Engineer: The target is a carrier domain-containing protein from Actinomycetes, possibly a single domain of it: MSVQNTFAGRVAATEIRALVTDILGVEVPGEGSFIGHGGDSFHAVVIVSRIEEQWGVEVEFLDVLNSTPDGLTETVNTALSGPAQQ

The starting nanobody, numbered sequentially along its chain, is: DVQLVESGGGLVQPGGSLRLSCAASGFTFDDYVMGWFRQAPGKEREFIGAIRWDSGKTYYAVSEKGRFTISRDNSKNTLYLQMNSLRPEDTAVYYCAARLISALSNGGEPLDYWGQGTLVTVSS

Backbone model:
């Protein structure tokens, strides 16, 4: 099902940071590690579920656990850019 | 007001199977990601897996893949954990959990709900 490809081409880092902050209940700077700010697997599952609902992008929750808000923003935007050229 | 009540724990032999249930009340079950955790004596609480509210999509800790299956029945407000091929290392108190982040306050505390736990003992 590809009808969801019409989302805006990019998600701002500030949107991802706000989402992470809402779910963890603490501010996480863009380069701050998710785990280092108290993030756990349950938080990560909630985050990926919200991303899928809002932007239609599947992200592995283990990737969130091992990432930062800026890293997650890149992951989401990579998935939004569609199939690889060539 | 919110209650999560686990059941189905008990003594089981290695290699056996057990199904845990978590009955939920006091909230709109269909709006929550539900999860299972466990805590063995002397260890930190360990994530087992979670299940989405709407699609039934499941997420598992890498170490538990293949032996445990999470499901939910939204018509009964009940979360399940099917555990197969149980080993002595699976001995723990098993908890169900729900997490809601209040949209009314960005700076408000996350609302974590936990059950009281059910003991699973895997012993020959």
């Amino acid at each position: 099902m590809s009808v969801q490809n019409t989302f805006a081409g990019r998600v701002a880092a500030t949107e991802i940071r706000a989402l992470v902050t809402d779910i963890l209940g603490v501010e996480v700077p863009g380069e701050g590690s998710f785990i280092g700010h108290g993030g756990d697997s349950f938080h990560a599952v909630v985050i990926v579920s919200r991303i899928e609902e809002q932007w239609g992008v599947e992200v592995e929750f283990l990737d969130v656990l091992n990432s930062t808000p800026d890293g997650l923003t890149e992951t989401v935007n990579t998935a939004l850019s569609g199939p690889a050229q060539q | 007001d919110v209650q999560l009540v686990e059941s189905g724990g008990g003594l089981v032999q290695p290699g056996g199977s057990l199904r845990l249930s978590c009955a939920a009340s006091g909230f709109t079950f269909d709006d929550y990601v539900m999860g299972w955790f466990r805590q063995a004596p002397g260890k930190e609480r360990e994530f087992i897996g979670a299940i989405r509210w709407d699609s039934g999509k499941t997420y598992y800790a890498v170490s538990e893949k293949g032996r445990f299956t999470i499901s939910r029945d939204n018509s009964k407000n009940t979360l399940y954990l099917q555990m197969n091929s149980l080993r002595p290392e699976d001995t723990a108190v098993y908890y169900c959990a729900a997490r809601l982040i209040s949209a009314l306050s960005n700076g408000g505390e996350p609302l974590d709900y936990w059950g009281q736990g059910t003991l699973v003992t895997v012993s020959s």

Analyst: All structures and outcomes here are computed predictions, not laboratory measurements.

Engineer: How does the first candidate fare, with A97N and P110L in the binder's CDR3?

Analyst: It is inferior to the starting design by the score and is dropped. Binder A97 grazes target F42, while P110 has no lasting contact. With both replaced, the binder cannot be placed reliably. A larger, polar asparagine may sit poorly beside the aromatic ring, but neither replacement is tested alone.

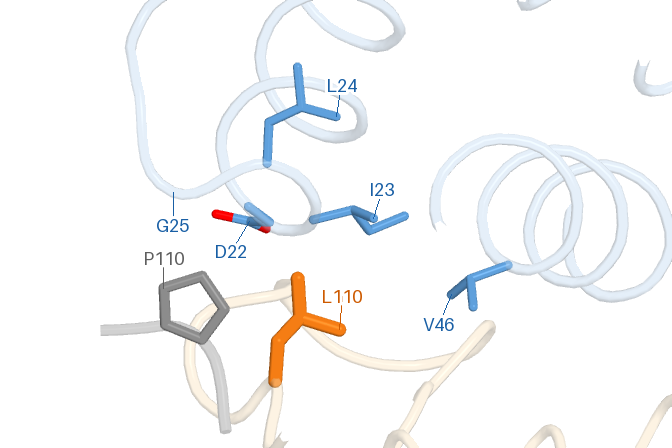
P110L overlaid on the earlier pose near target I23, L24 and V46, with the old side chain gray, the new one orange and target residues blue. Here and below, any dashes link polar atoms that lie close in one sampled model; only those that persist from model to model count as bonds in the text.

Engineer: What about W53N in CDR2?

Analyst: The score is about level, so the starting design stays. The binder's tryptophan rests against target S49, and asparagine gives that up. Meanwhile binder R52 gains a hydrogen bond to that serine, and binder I101 meets target V46. Either the large ring contributes little or these contacts make up for it.

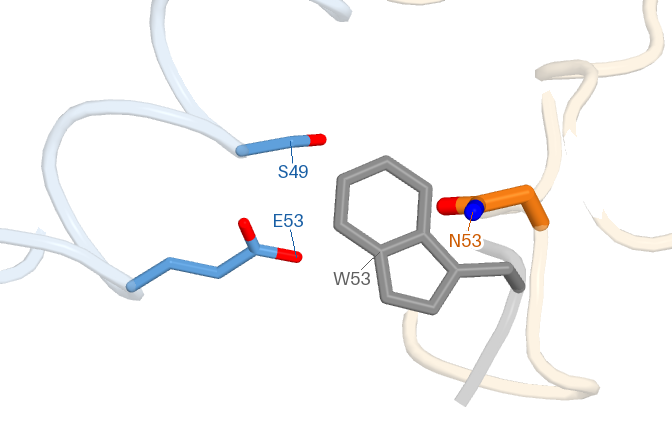
W53N with target S49 and E53.

Engineer: And N106Q, P110D and L111T together in CDR3?

Analyst: Again the score hardly moves, and nothing is kept. None of these positions holds a consistent contact before or after, which may be why added charge and polarity are tolerated. Binder F47, in the framework, picks up target V45 without evident benefit.

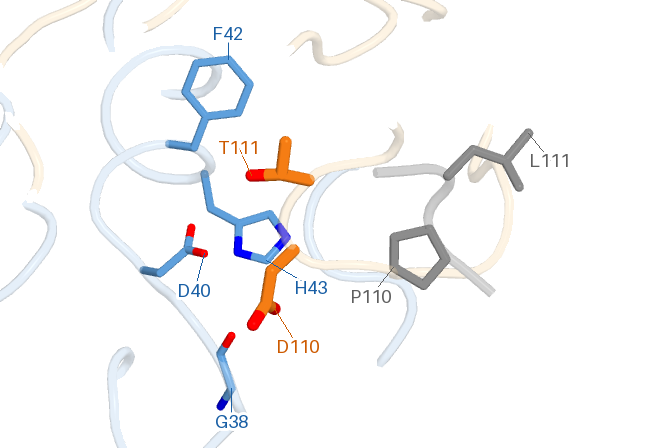
P110D and L111T near target D40, F42 and H43, with the old binder overlaid on the new pose.

Engineer: What does R52Y do in CDR2?

Analyst: That candidate is far inferior by the score and is discarded. Binder R52 lies against target S49 and forms a salt bridge with target E52. With tyrosine, no dependable complex emerges. The replacement removes a positive charge and puts a rigid ring where a flexible chain was, so lost attraction, poor fit or both may be responsible.

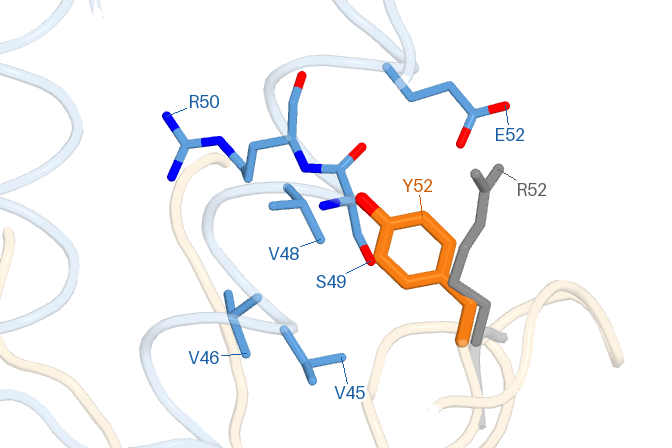
R52Y overlaid on the earlier pose, with target V45, V46, S49 and E52.

Engineer: Suppose it is R52L, along with L100E in CDR3?

Analyst: By the score it roughly ties with the starting design, which stays. Binder L52 trades the salt bridge and serine contact for hydrophobic contact with target V45. Binder W53 loses target S49, binder Y59 loses target F61, and position 100 has no regular partner either way. The salt bridge thus looks dispensable, which points toward shape as tyrosine's problem at 52.

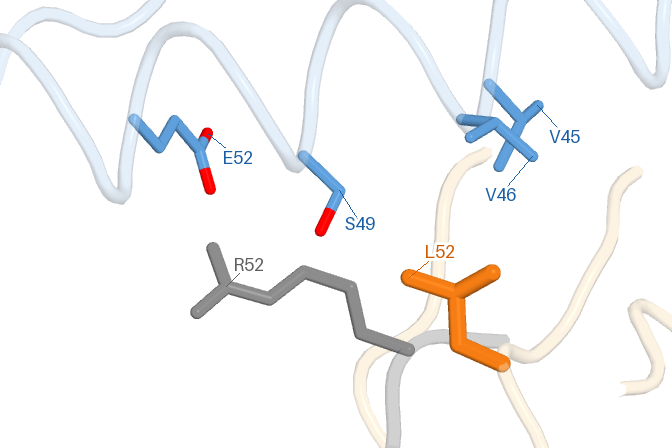
R52L with target V45, V46, S49 and E52.

Engineer: How about Y59M in CDR2, with R99N and I101L in CDR3?

Analyst: This one is inferior by the score and is set aside. Beforehand, binder Y59 covers target V45, V48 and F61, while binder R99 leans on target F42 and H43 and hydrogen-bonds to the histidine. I101 has no stable contact. Afterward the binder's placement is uncertain. Disturbing two contact sites together could explain that, though their shares are unknown.

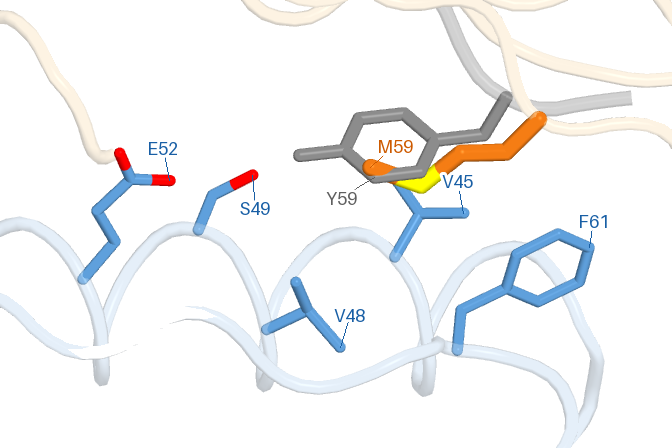
Y59M with target V45, V48 and F61.

Engineer: What happens with R52L and Y59V in CDR2, plus A98S in CDR3?

Analyst: The candidate is superior by the score and becomes the best design so far. The binder shifts, and its L52 meets target V45, V46 and S49, with the salt bridge gone. Binder V59 still reaches target V45, V48 and F61, while S98 only skims target F42, as alanine does. In the framework, binder F47 gains target V45 and binder A61 gains target F61. Losses include binder A50 against target F42 and binder W53 against target S49. Compact hydrophobic side chains may let the framework settle against the helical surface, but the credit belongs to the replacements as a group.

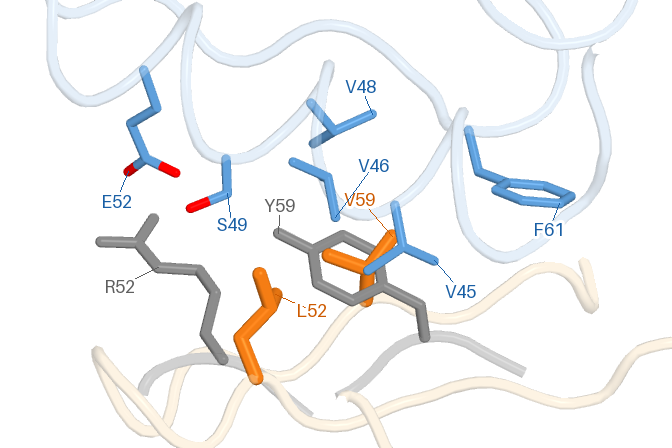
Y59V and R52L with target V45, V46, V48, S49 and F61.

Engineer: From there, what do I101L and L104Y do in CDR3?

Analyst: Together they give a design superior by the score, so both carry forward. Binder position 101 goes from resting on target V46 to merely brushing it. Y104 loses leucine's faint contacts with target I23, L24 and H43. Binder A50 regains target F42, while binder L52 leaves target S49. These mostly thinner contacts do not explain the gain.

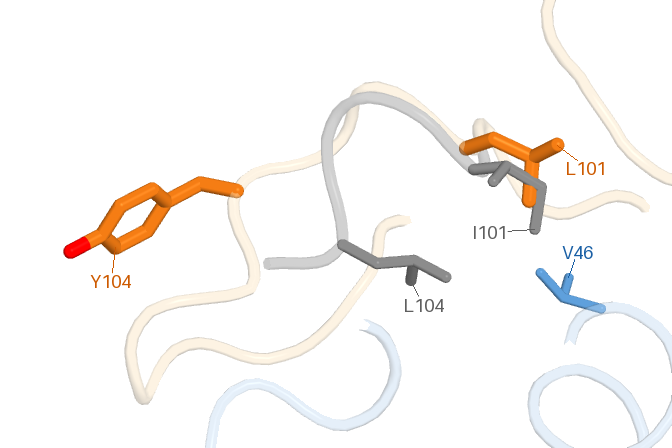
L104Y and I101L with target V46, the old binder overlaid on the new pose.

Engineer: And Y104L alone, restoring the leucine?

Analyst: By the score that is superior, making it the best design so far. Binder L104 sits against target H43, where tyrosine has no settled partner, so the smaller aliphatic side chain appears to fit better. Only I101L now survives from the previous pair, which suggests it supplies that earlier gain.

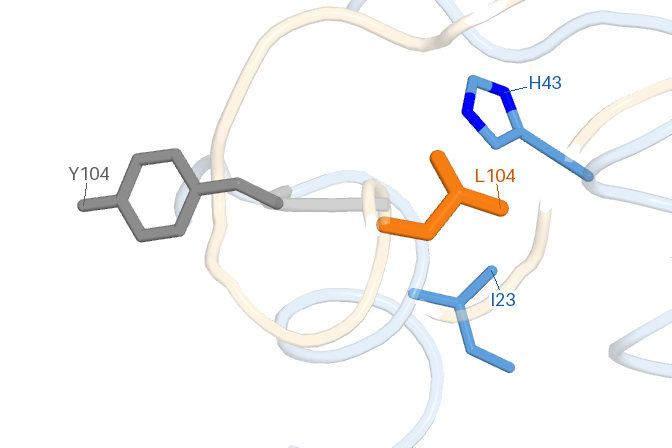
Y104L with target I23 and H43, the old binder overlaid on the new pose.

Engineer: What comes of F29N in CDR1 with K57Q in CDR2?

Analyst: The pair is superior by the score, and both are kept. Binder K57 makes salt bridges with target E52 and E58. Glutamine instead hydrogen-bonds to target S49 and E52 and lies against the serine. An amide can both donate and accept hydrogen bonds, which may suit this polar part of the helix. Position 29 has no persistent contact in either form, so Q57 is the likelier contributor, though it is not isolated.

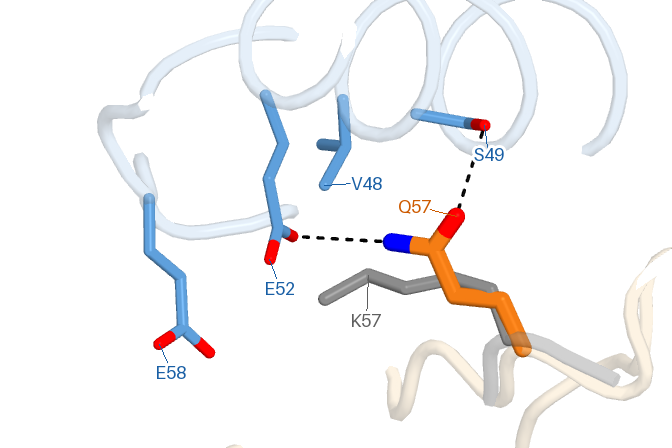
K57Q with target S49, E52 and E58.

Engineer: Take V33W in CDR1 and S105I in CDR3. How do they compare?

Analyst: They are far inferior by the score to the best design so far, which stands. Binder V33 nestles against target F42, and S105 lightly brushes target I23, L24 and G25. The candidate has no trustworthy docking arrangement. Tryptophan plausibly crowds the phenylalanine, although the bulkier residue at 105 could also interfere.

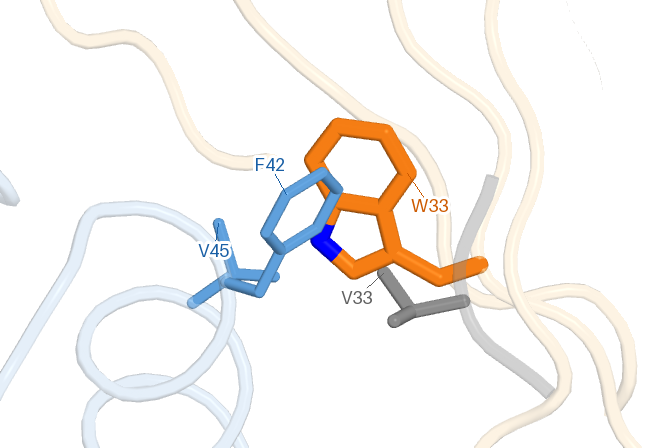
V33W with target F42 and V45.

Engineer: What if Q57K and V59Y bring back two original CDR2 residues?

Analyst: The result is inferior by a wide margin on the score, and neither is retained. Binder K57 recovers a salt bridge with target E52 but lacks glutamine's contacts with target S49. Binder Y59 touches and hydrogen-bonds to that serine and keeps target V45 and V48, yet loses target F61. The new polar contacts apparently fail to compensate.

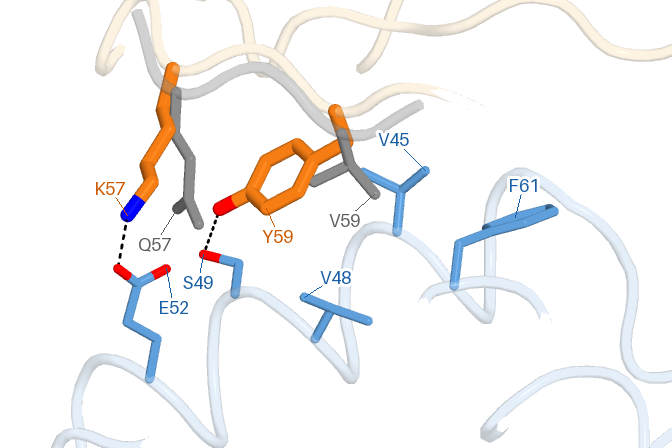
V59Y and Q57K with target V45, V48, S49, E52 and F61.

Engineer: How do S98N and R99S in CDR3 turn out?

Analyst: Far inferior by the score, so they are dropped. In the best design so far, binder R99 forms a salt bridge with target D40 and lies along target F42. Serine keeps the ring contact but cannot supply the charge. Position 98 just grazes the same ring before and after. The missing salt bridge is the most visible explanation, though N98 may contribute.

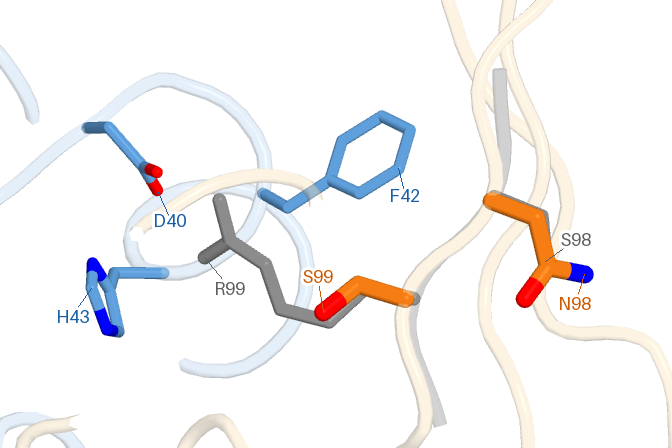
R99S and S98N with target D40, F42 and H43.

Engineer: And A50V in CDR2, with S98A and L104Y in CDR3?

Analyst: The score marks this candidate as greatly inferior, and it goes no further. Binder A50 fits against target F42 and V45, and S98 skims that phenylalanine. Binder L104 by now contacts target H43 and V46, with a backbone hydrogen bond to the histidine. After the replacements, no clear binding mode is predicted. Valine may overfill the space at 50, and tyrosine has already compared poorly with leucine at 104, but the effects cannot be separated.

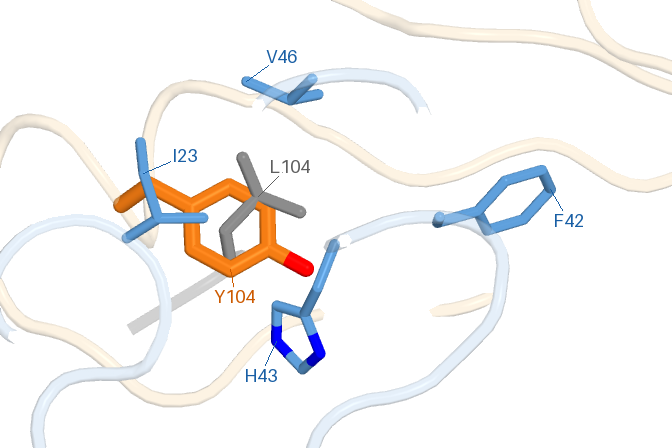
L104Y overlaid on the earlier pose, with target I23, F42, H43 and V46.

Engineer: What about G35N in CDR1 with L104H in CDR3?

Analyst: That is also far inferior by the score and is not adopted. Binder G35 sits at the edge of contact with target F42, so an added side chain might take room the ring needs. Histidine at 104 makes the side chain facing target H43 and V46 more polar. The new complex is too uncertain to show which matters.

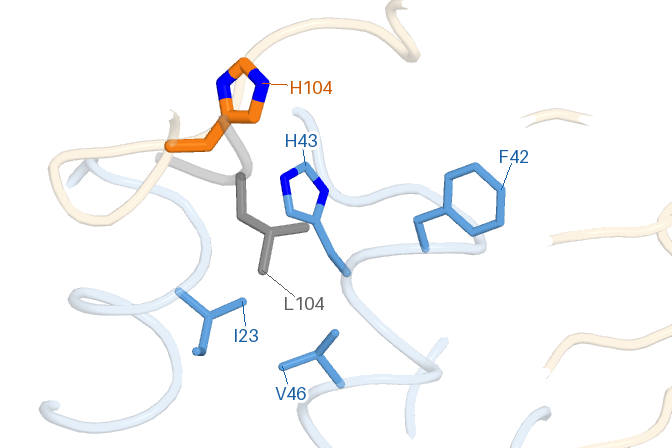
L104H overlaid on the earlier pose, with target I23, F42, H43 and V46.

Engineer: What does V59Y do by itself?

Analyst: It leaves the design far inferior by the score, so valine stays. Tyrosine retains target V45 and V48 but loses target F61. Binder F47 and A50 both lose target V45, and binder Q57 loses its hydrogen bond to target S49. This single replacement is enough for a large penalty, probably because the ring holds its neighbours off the helix. The starting design accommodates tyrosine here, so the fit seems to depend on the surrounding residues and pose.

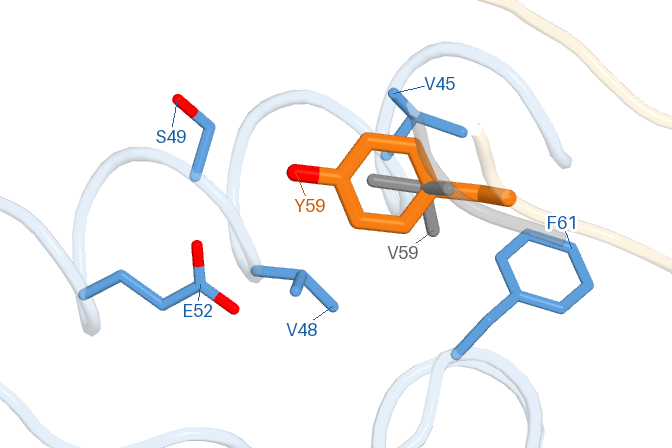
V59Y with target V45, V48, S49, E52 and F61.

Engineer: And V59Y combined with S105G in CDR3?

Analyst: By the score it is much inferior to the best design so far, which remains. Binder G105 turns a glancing contact into a hydrogen bond between its backbone and that of target I23. However, Y59 again misses target F61, binder A50 loses target V45, and binder Q57 parts from target S49. The added loop bond does not appear to offset this disruption.

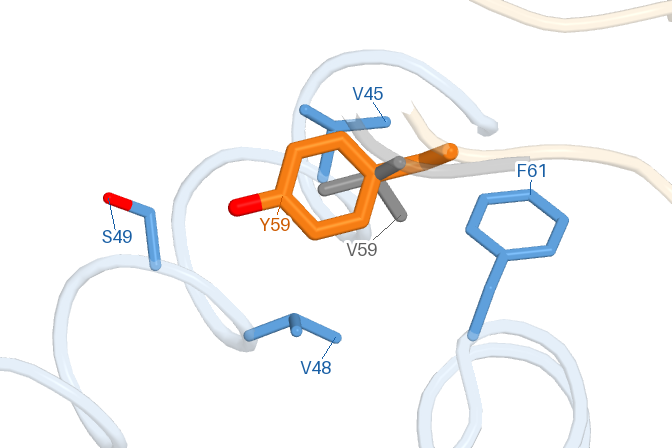
V59Y with target V45, V48, S49 and F61.

Engineer: How does V59Y fare with V33I in CDR1 and S98A in CDR3?

Analyst: That combination is far inferior by the score too, and is not kept. Binder I33 adds target V45 to its contact with target F42, and position 98 stays marginal. Y59 exchanges target F61 for S49, while binder A50 loses target V45 and binder Q57 loses the serine. The pattern resembles V59Y alone, so it says little about the other two replacements.

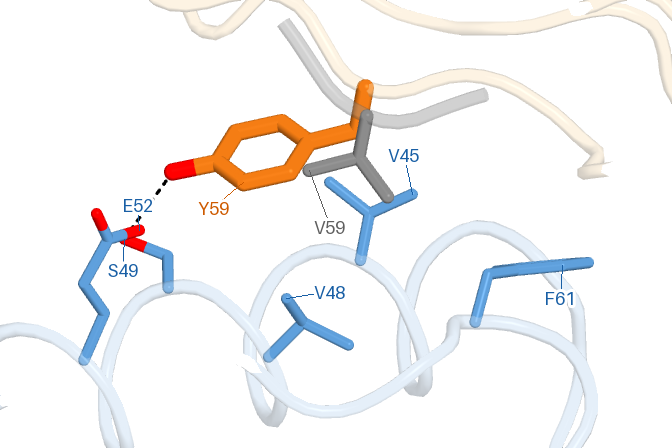
V59Y with target V45, V48, S49, E52 and F61.

Engineer: Which design is best overall?

Analyst: The one carrying F29N, R52L, K57Q, Y59V, A98S and I101L. It is far superior to the starting design by the score, and its interface is predicted with confidence.

Its sequence is: DVQLVESGGGLVQPGGSLRLSCAASGFTNDDYVMGWFRQAPGKEREFIGAILWDSGQTVYAVSEKGRFTISRDNSKNTLYLQMNSLRPEDTAVYYCASRLLSALSNGGEPLDYWGQGTLVTVSS

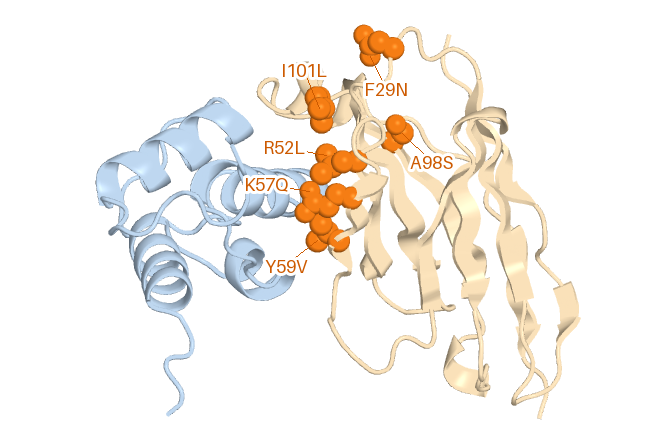
The whole final complex, with the target pale blue, the binder pale orange and side chains that differ from the start as orange spheres.

Engineer: So what does this target want from a binder?

Analyst: The predictions favor a close hydrophobic fit over its helical surface. Target F42 is surrounded by binder V33, F37, F47, A50, A97 and R99. Target V45 meets binder F47, A50, L52 and V59, and target F61 meets binder F47, V59 and A61. The framework supplies the aromatic rings, while CDR2 supplies compact aliphatic side chains. Single replacements support valine at 59, which also reaches target V48, and leucine at 104, against target H43 and V46. Leucine at 101 is favored too, without a clear reason in the contacts.

Around that patch, the favored design pairs binder Q57 with target S49 and E52, and the positive charge of binder R99 with target D40, though the evidence for both comes from combined replacements.

For predicted binding, avoid tyrosine at binder positions 52 and 104, and at 59 in this final arrangement. More tentatively, avoid tryptophan at 33, removing the charge at 99, and enlarging G35, A50 or A97, whose small size seems to leave room for target F42.